# A minibinder against a Clonostachys thioredoxin domain

The surface this binder covers is made of two helices and their adjoining loops, on a thioredoxin domain-containing protein from Clonostachys. The 72-residue minibinder lies across it, mainly using its second and third helices.

Target sequence: MPVRNITSEDAFDNLLVENRVAVIEFYSSTSGSCRAIASVFAHCSDWEKFHAVSFFRVDAGELPQLSEHRGVTAMPTFQLYVGGDKVDEIKGSNQTALVGLIEAVL

Starting binder: FELLKRLTPEQRFWLKIAFRTMVEDGDSDEEILDFIKENVVDTLVPNDPEAARELEEYLRENLREFVEDILA

Modelled complex:
């Protein structure tokens, strides 16, 4: 499934209601590490074993208040939501940590 | 460097995707080394600062060779 861009706070609230399991990347487009890990994230979204997980991304520069409200303190940050509740998160561009975050919900 | 042999095939696969993106984007050596620190050095040597510094220095000195090996 393609990664969906979330461009408003209303869209973010809707994704939490509409998706049982969601992983959300909060990113900045100005960092090479952010771009590199985003490519890993996109490959994860197409990986068959993650078919039950919905993948979203938020540009923290475009939605700084949403990012702050959700506790984003470093770029990138990946948050895992189950049933609308944040159950886990990682900060930074560690690919092993990212894959492990998603695998833990399976 | 013996520690680099501990990278799993899965870790090497994800590194290949990341490095391909960084090379295609024309990222600087320093940007690539920052990613390597987080994804290779910190992953392989999470609790030994001296060993981590030695591995980081090795990868800085051998950056092109390492990236080319991963992308091969």
């Amino acid at each position: 499934m393609p990664v969906r861009n979330i461009t408003s706070e209303d869209a973010f609230d809707n994704l939490l209601v509409e998706n049982r399991v969601a992983v959300i990347e909060f990113y900045s487009s100005t960092s090479g590490s952010c771009r590199a890990i985003a490519s890993v994230f996109a490959h994860c979204s197409d990986w068959e074993k993650f078919h039950a997980v919905s993948f979203f991304r938020v540009d923290a520069g475009e939605l700084p208040q949403l990012s702050e409200h959700r506790g984003v303190t470093a770029m990138p940050t990946f948050q895992l939501y189950v049933g609308g509740d944040k159950v886990d998160e990682i900060k930074g561009s560690n690919q092993t940590a990212l894959v492990g975050l998603i695998e833990a919900v399976l | 460097f013996e520690l680099l042999k501990r990278l799993t095939p899965e870790q090497r696969f994800w590194l290949k995707i990341a490095f391909r993106t960084m090379v295609e984007d024309g990222d600087s050596d320093e940007e690539i080394l920052d990613f390597i620190k987080e994804n290779v050095v910190d992953t392989l040597v999470p609790n030994d600062p001296e060993a981590a510094r030695e591995l980081e220095e090795y990868l800085r000195e051998n950056l092109r060779e390492f990236v080319e090996d991963i992308l091969a």

All structures and binding outcomes here are computed predictions, not measurements. Each variant is built on the running best and compared with it, and its mutations carry forward only where stated.

## Helices 2 and 3 across the site

How does F13E affect the binder, given that F13 in helix 2 has no lasting contact with the target? It is predicted to outperform the starting design by far, and becomes the running best. E13 only grazes target H43. Binder E10 is no longer near the like-charged target E103, and binder W14 loses touch with target H43 and C44. These shifts do not clearly explain so large a gain.

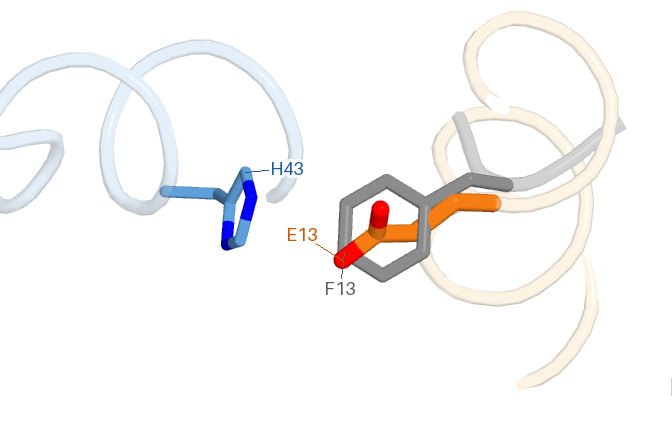
F13E beside target H43, with the old side chain in gray, the new one in orange and the target in blue. Here and below, any dashes link polar atoms that lie close in one sampled model; the text follows the consensus of the predictions, so the two can differ.

Are F35Y, E38K and N39F tolerated in helix 3, where F35 rests against target S33, A36 and S93, and E38 and N39 hydrogen-bond to the backbone of target S93–Q95? No, predicted affinity falls sharply. Y35 adds contacts with target I37 and Q95, but K38 only brushes target N94, and F39 lies against target Q95 and T96. Losing the backbone bonds may outweigh the new contacts.

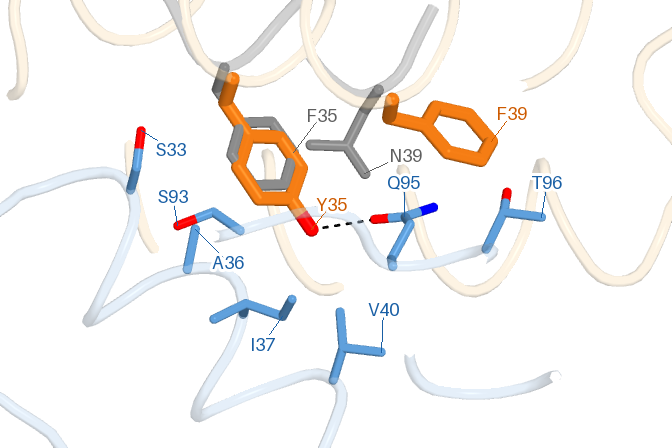
F35Y and N39F among target S33, A36, I37, S93, Q95 and T96.

Does the binder gain or lose affinity with I17S, M22N and E38H? I17 sits against target S39, V40 and H43, M22 against target G32 and A36, and E38 bonds to target S93 and N94. The predicted loss is large, and the variant cannot be placed reliably. Making two nonpolar side chains polar plausibly weakens helix 2's contact face, though E38H may contribute.

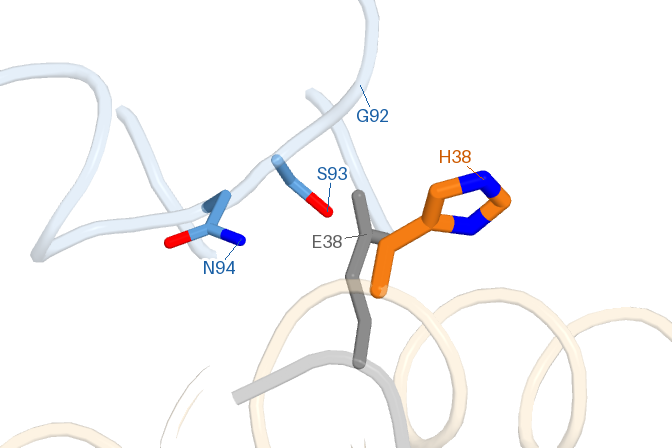
E38H beside target G92, S93 and N94.

What does F35I do alone, replacing the ring that meets target S33, A36 and S93? It is expected to fall far short of the running best. I35 still reaches target S33 and A36 but misses S93, and binder E38 loses contacts with target N94. The shorter, branched side chain probably cannot span the target's helix and loop.

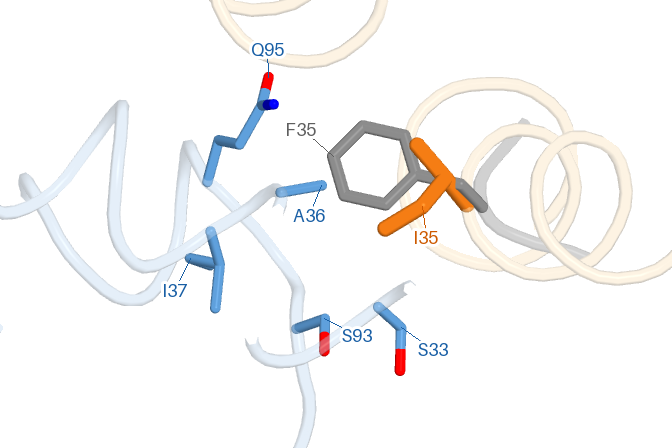
F35I with target S33, A36, I37, S93 and Q95.

Can the binder take L15R, A18K and E31Q, where L15 touches target Q95, A18 touches target A36, and E31 skims target G32 and S33? No, modelled affinity drops steeply, and no dependable binding arrangement emerges. Long, positive side chains may fit poorly where leucine and alanine sat close to the target.

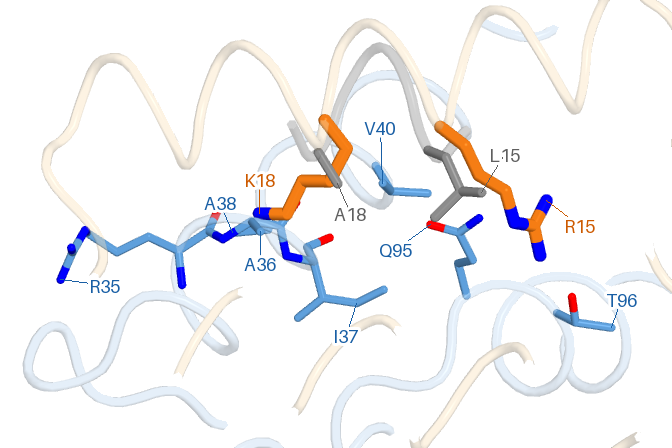
A18K and L15R, laid onto the earlier design's pose, near target R35, A36, V40 and Q95.

## The edge at target R35 and the binder's scaffold

Do D25E, D27A and R64P raise or lower affinity, when D25 and D27 both form salt bridges with target R35 and R64 has no stable target contact? They lower predicted affinity greatly. E25 keeps its bridge, while A27 leaves the target. The missing charge could be responsible, as could a proline disrupting helix 4.

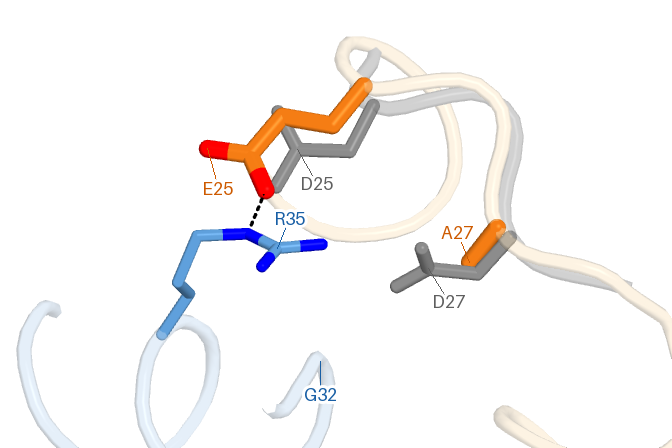
D25E and D27A near target G32 and R35.

How do L15I, D25N and E38P fare, replacing a contact with target Q95, a salt bridge to target R35 and bonds to target S93 and N94, respectively? The variant is predicted to perform far worse, with its placement uncertain. Asparagine lacks the charge for a salt bridge and proline may distort helix 3, but the effects cannot be separated.

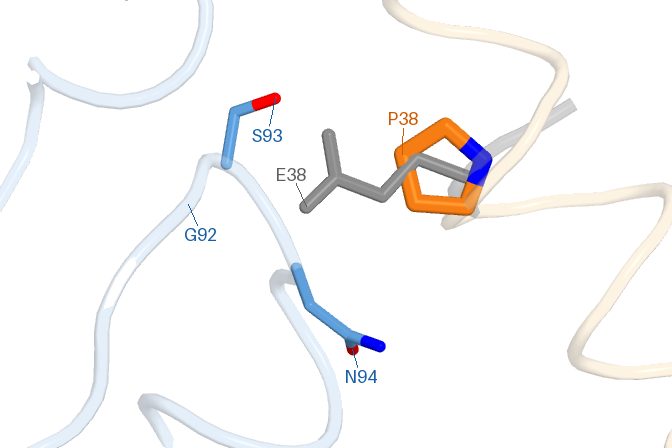
E38P next to target G92, S93 and N94.

Is L71I tolerated at the end of helix 4, where L71 makes no regular contact with the target? No, predicted affinity is lost. I71 does not engage the target either, so the contacts offer no explanation.

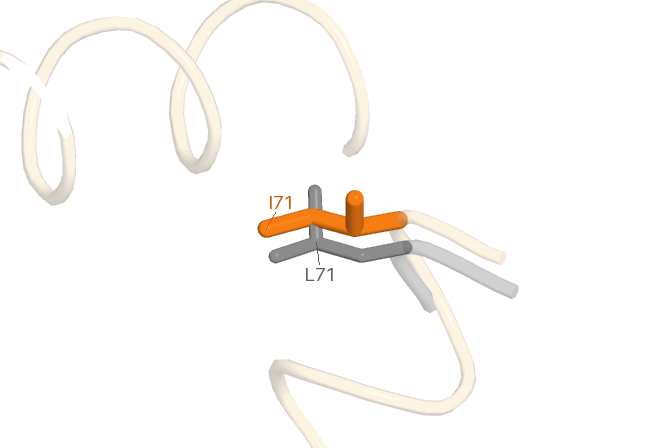
L71I, with no target residue close enough to draw.

## Around target Q95 and the neighboring helix

Does L15M gain or lose affinity where the leucine leans on target Q95? It is predicted to lose affinity. M15 hardly reaches that glutamine, which suggests that branched leucine fills this spot better than flexible methionine.

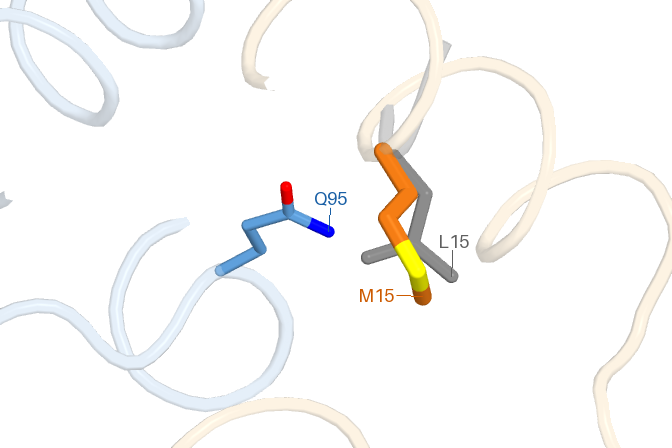
L15M beside target Q95.

What is the effect of N39S, given that N39 bonds to the backbone of target S93 and Q95 and lies against target N94 and Q95? It is expected to underperform the running best. The serine only skims these residues, and binder E38 loses some contacts with the same loop. Serine is probably too small to hold on here.

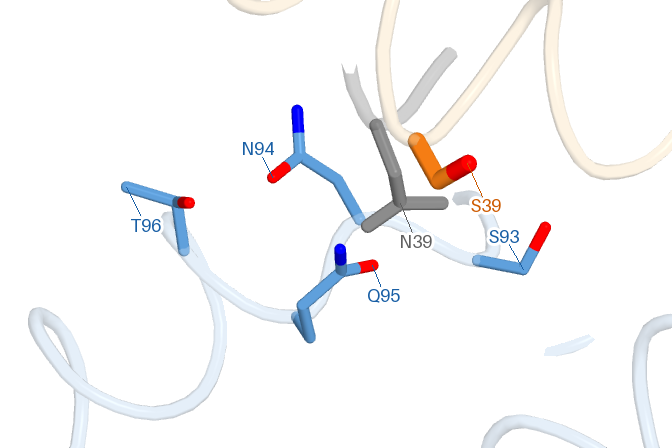
N39S with target S93, N94, Q95 and T96.

Does affinity survive I17Q, D25N and D27Q, which replace the isoleucine against target S39, V40 and H43 and both acids paired with target R35? No, computed affinity falls heavily, with no trustworthy placement. Neutral amides cannot form salt bridges, and glutamine is a poor partner for valine, so either kind of change could matter.

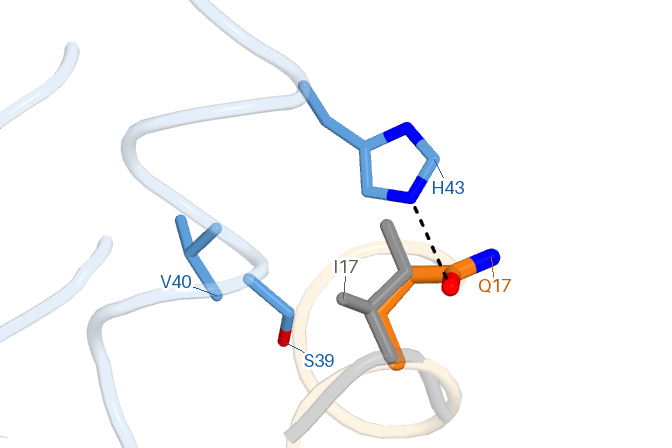
I17Q facing target S39, V40 and H43.

Do Q11E, A18G and V23I strengthen or weaken binding? Q11 hydrogen-bonds to target Q95 and T96, A18 touches target A36, and V23 has no consistent target contact. Predicted affinity is roughly conserved, and the running best stays. E11 keeps the bond to target T96, while G18 only grazes target A36 and V40, so alanine's contact may be dispensable.

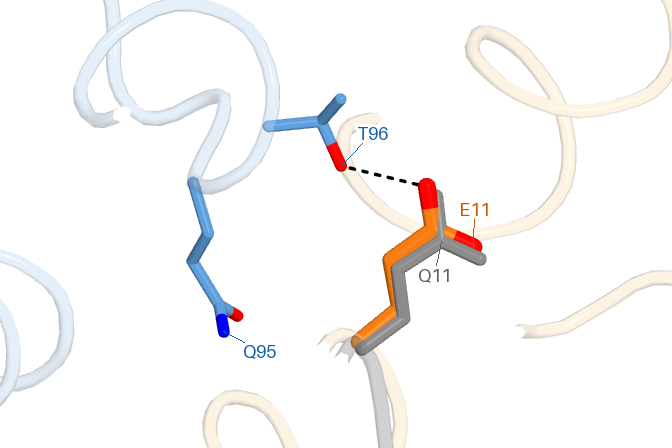
Q11E near target Q95 and T96.

How do Q11R, N39L and T43Q affect the binder, when all three original residues hydrogen-bond within target S93–T96? The variant is predicted to trail the running best by far, and its position on the target is unresolved. Leucine's side chain cannot hydrogen-bond, and the longer arginine and glutamine may not fit this polar network.

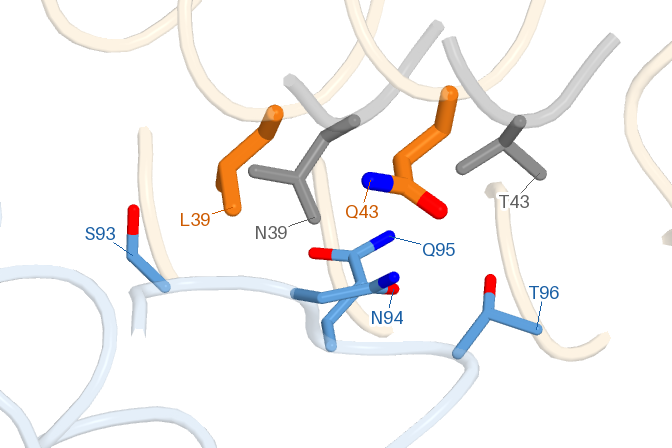
N39L and T43Q along target S93, N94, Q95 and T96.

## The patch at target W47 and outlying positions

Are W14L, R64K and D69E tolerated, where W14 covers target V40, W47, Q95, T96 and V99 and the other two sit off the interface in helix 4? Yes, predicted affinity even improves, and all three join the running best. L14 meets target V40, C44, W47 and Q95. Binder E13 now bonds to target H43, and binder E10 forms a salt bridge with target K49, despite nearing target E103 again. The smaller leucine may let these neighbors settle in, though its effect is not isolated.

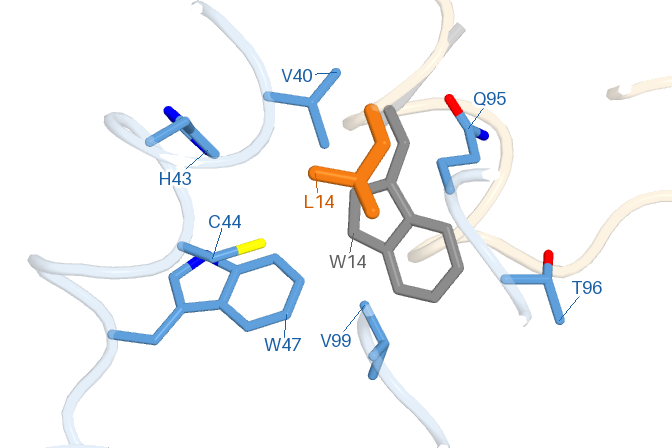
W14L among target V40, H43, C44, W47, Q95 and V99.

Is affinity gained or lost with F1M, L3V and E56L, at positions near the N terminus and in helix 4 that lack lasting target contacts? A gain is predicted, and all three carry forward into the running best. The new residues also stay off the target, leaving the gain unexplained by contacts.

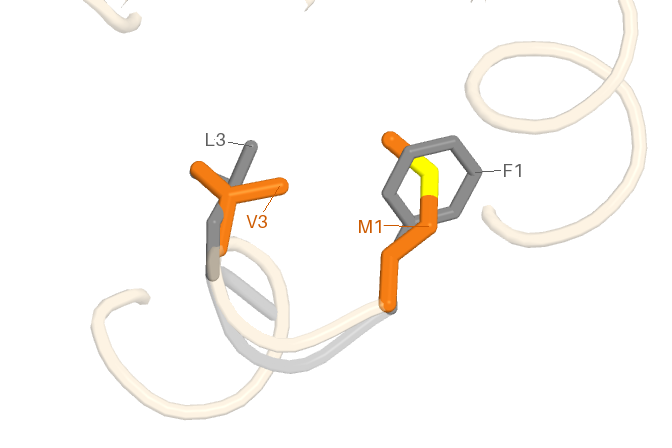
F1M and L3V, with no target residue near enough to show.

What follows from E13A, D27M and F35N, when E13 bonds to target H43 and W47, D27 pairs with target R35, and F35 meets target S33, A36 and S93? Modelled binding is far poorer. A13 and N35 make no sustained target contact, and M27 rests on target G32 in place of the salt bridge. Losses across the site probably add up.

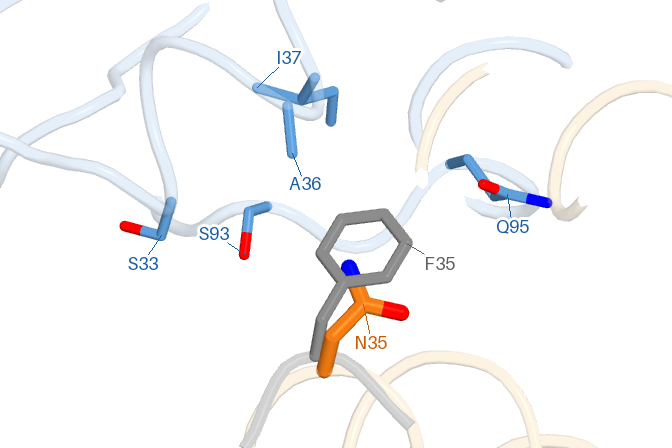
F35N with target S33, A36, I37, S93 and Q95.

Can L14W, D27A and R53E be made without cost, where L14 touches target V40, C44, W47 and Q95, D27 pairs with target R35, and R53 is off the interface? No, the predicted loss is large. W14 trades target C44 for V99, binder E10 loses target W47 and K49, and A27 makes no bridge. The lost charge pairs are a plausible cause, but no single mutation can be blamed.

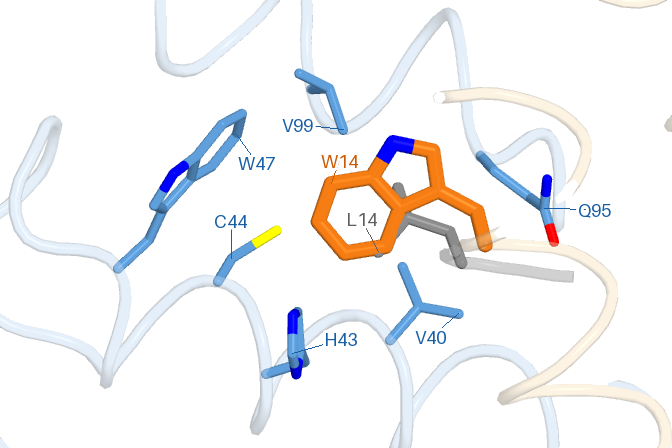
L14W among target V40, C44, W47, Q95 and V99.

## Polar contacts at target R35 and S93–Q95

Does D25E alone gain or lose affinity, where D25 lies against target R35 in a salt bridge? Neither: predicted affinity is about the same, and D25 stays. E25 scarcely touches the arginine, so this bridge seems dispensable while binder D27 remains. That points toward D27A or R64P as the trouble in the earlier variant containing D25E.

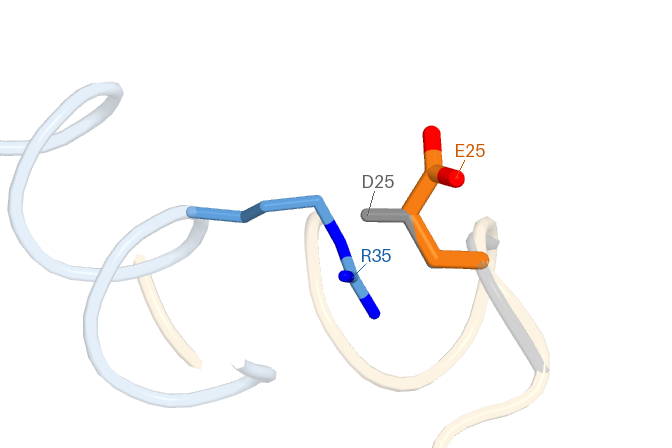
D25E beside target R35.

How does N39T compare, replacing the asparagine that bonds to the backbone of target S93 and Q95? It is predicted to roughly match the running best, which keeps N39. T39 lies against target N94 and retains the bond to the backbone of target Q95. Serine lost that bond, which may explain why threonine fares better.

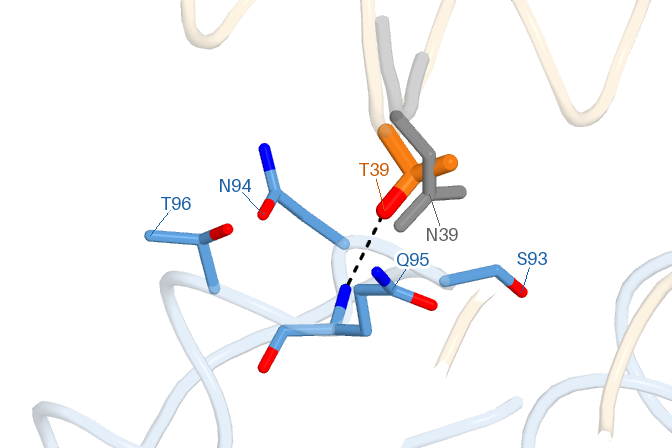
N39T with target S93, N94, Q95 and T96.

## The whole interface

The best design overall carries F1M, L3V, F13E, W14L, E56L, R64K and D69E. It is predicted to bind far better than the start, with a confidently modelled interface.

Final binder: MEVLKRLTPEQRELLKIAFRTMVEDGDSDEEILDFIKENVVDTLVPNDPEAARELLEYLRENLKEFVEEILA

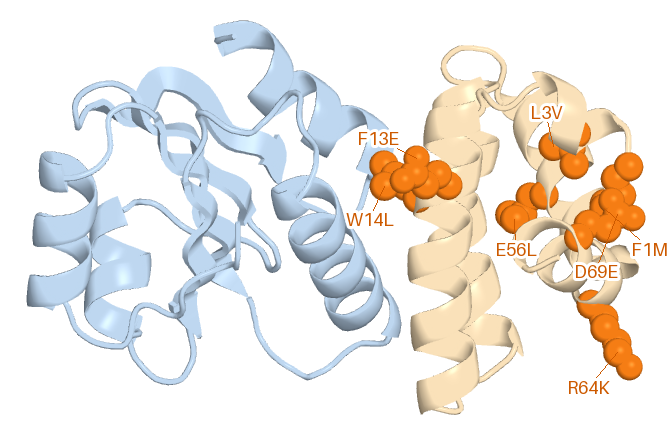
The final complex, with the target in pale blue, the binder in pale orange and side chains that differ from the start as orange spheres.

What does this target want from a binder? The predictions favor a nonpolar center, with binder L14, L15, I17, M22 and F35 covering the target from G32 to W47 and across to Q95. Single mutations support phenylalanine over isoleucine at 35 and leucine over methionine at 15. Leucine looks preferable to tryptophan at 14, although that swap always came with others.

At the edges, they favor acids: binder E13 by target H43 and W47, and binder D27 by target R35. F13E gives a large predicted gain alone, while every variant lacking D27 does far worse but also has other mutations. Binder position 25 accepts aspartate or glutamate. Along target S93–T96, the predictions favor hydrogen-bonding side chains: binder E38, asparagine or threonine at 39, and probably T43.

The predictions disfavor serine at binder position 39, as well as combinations that make the nonpolar center polar or charged, put bulky nonpolar residues at 39, or place proline in a helix. Positions away from the target also deserve care, since they can move predicted affinity either way.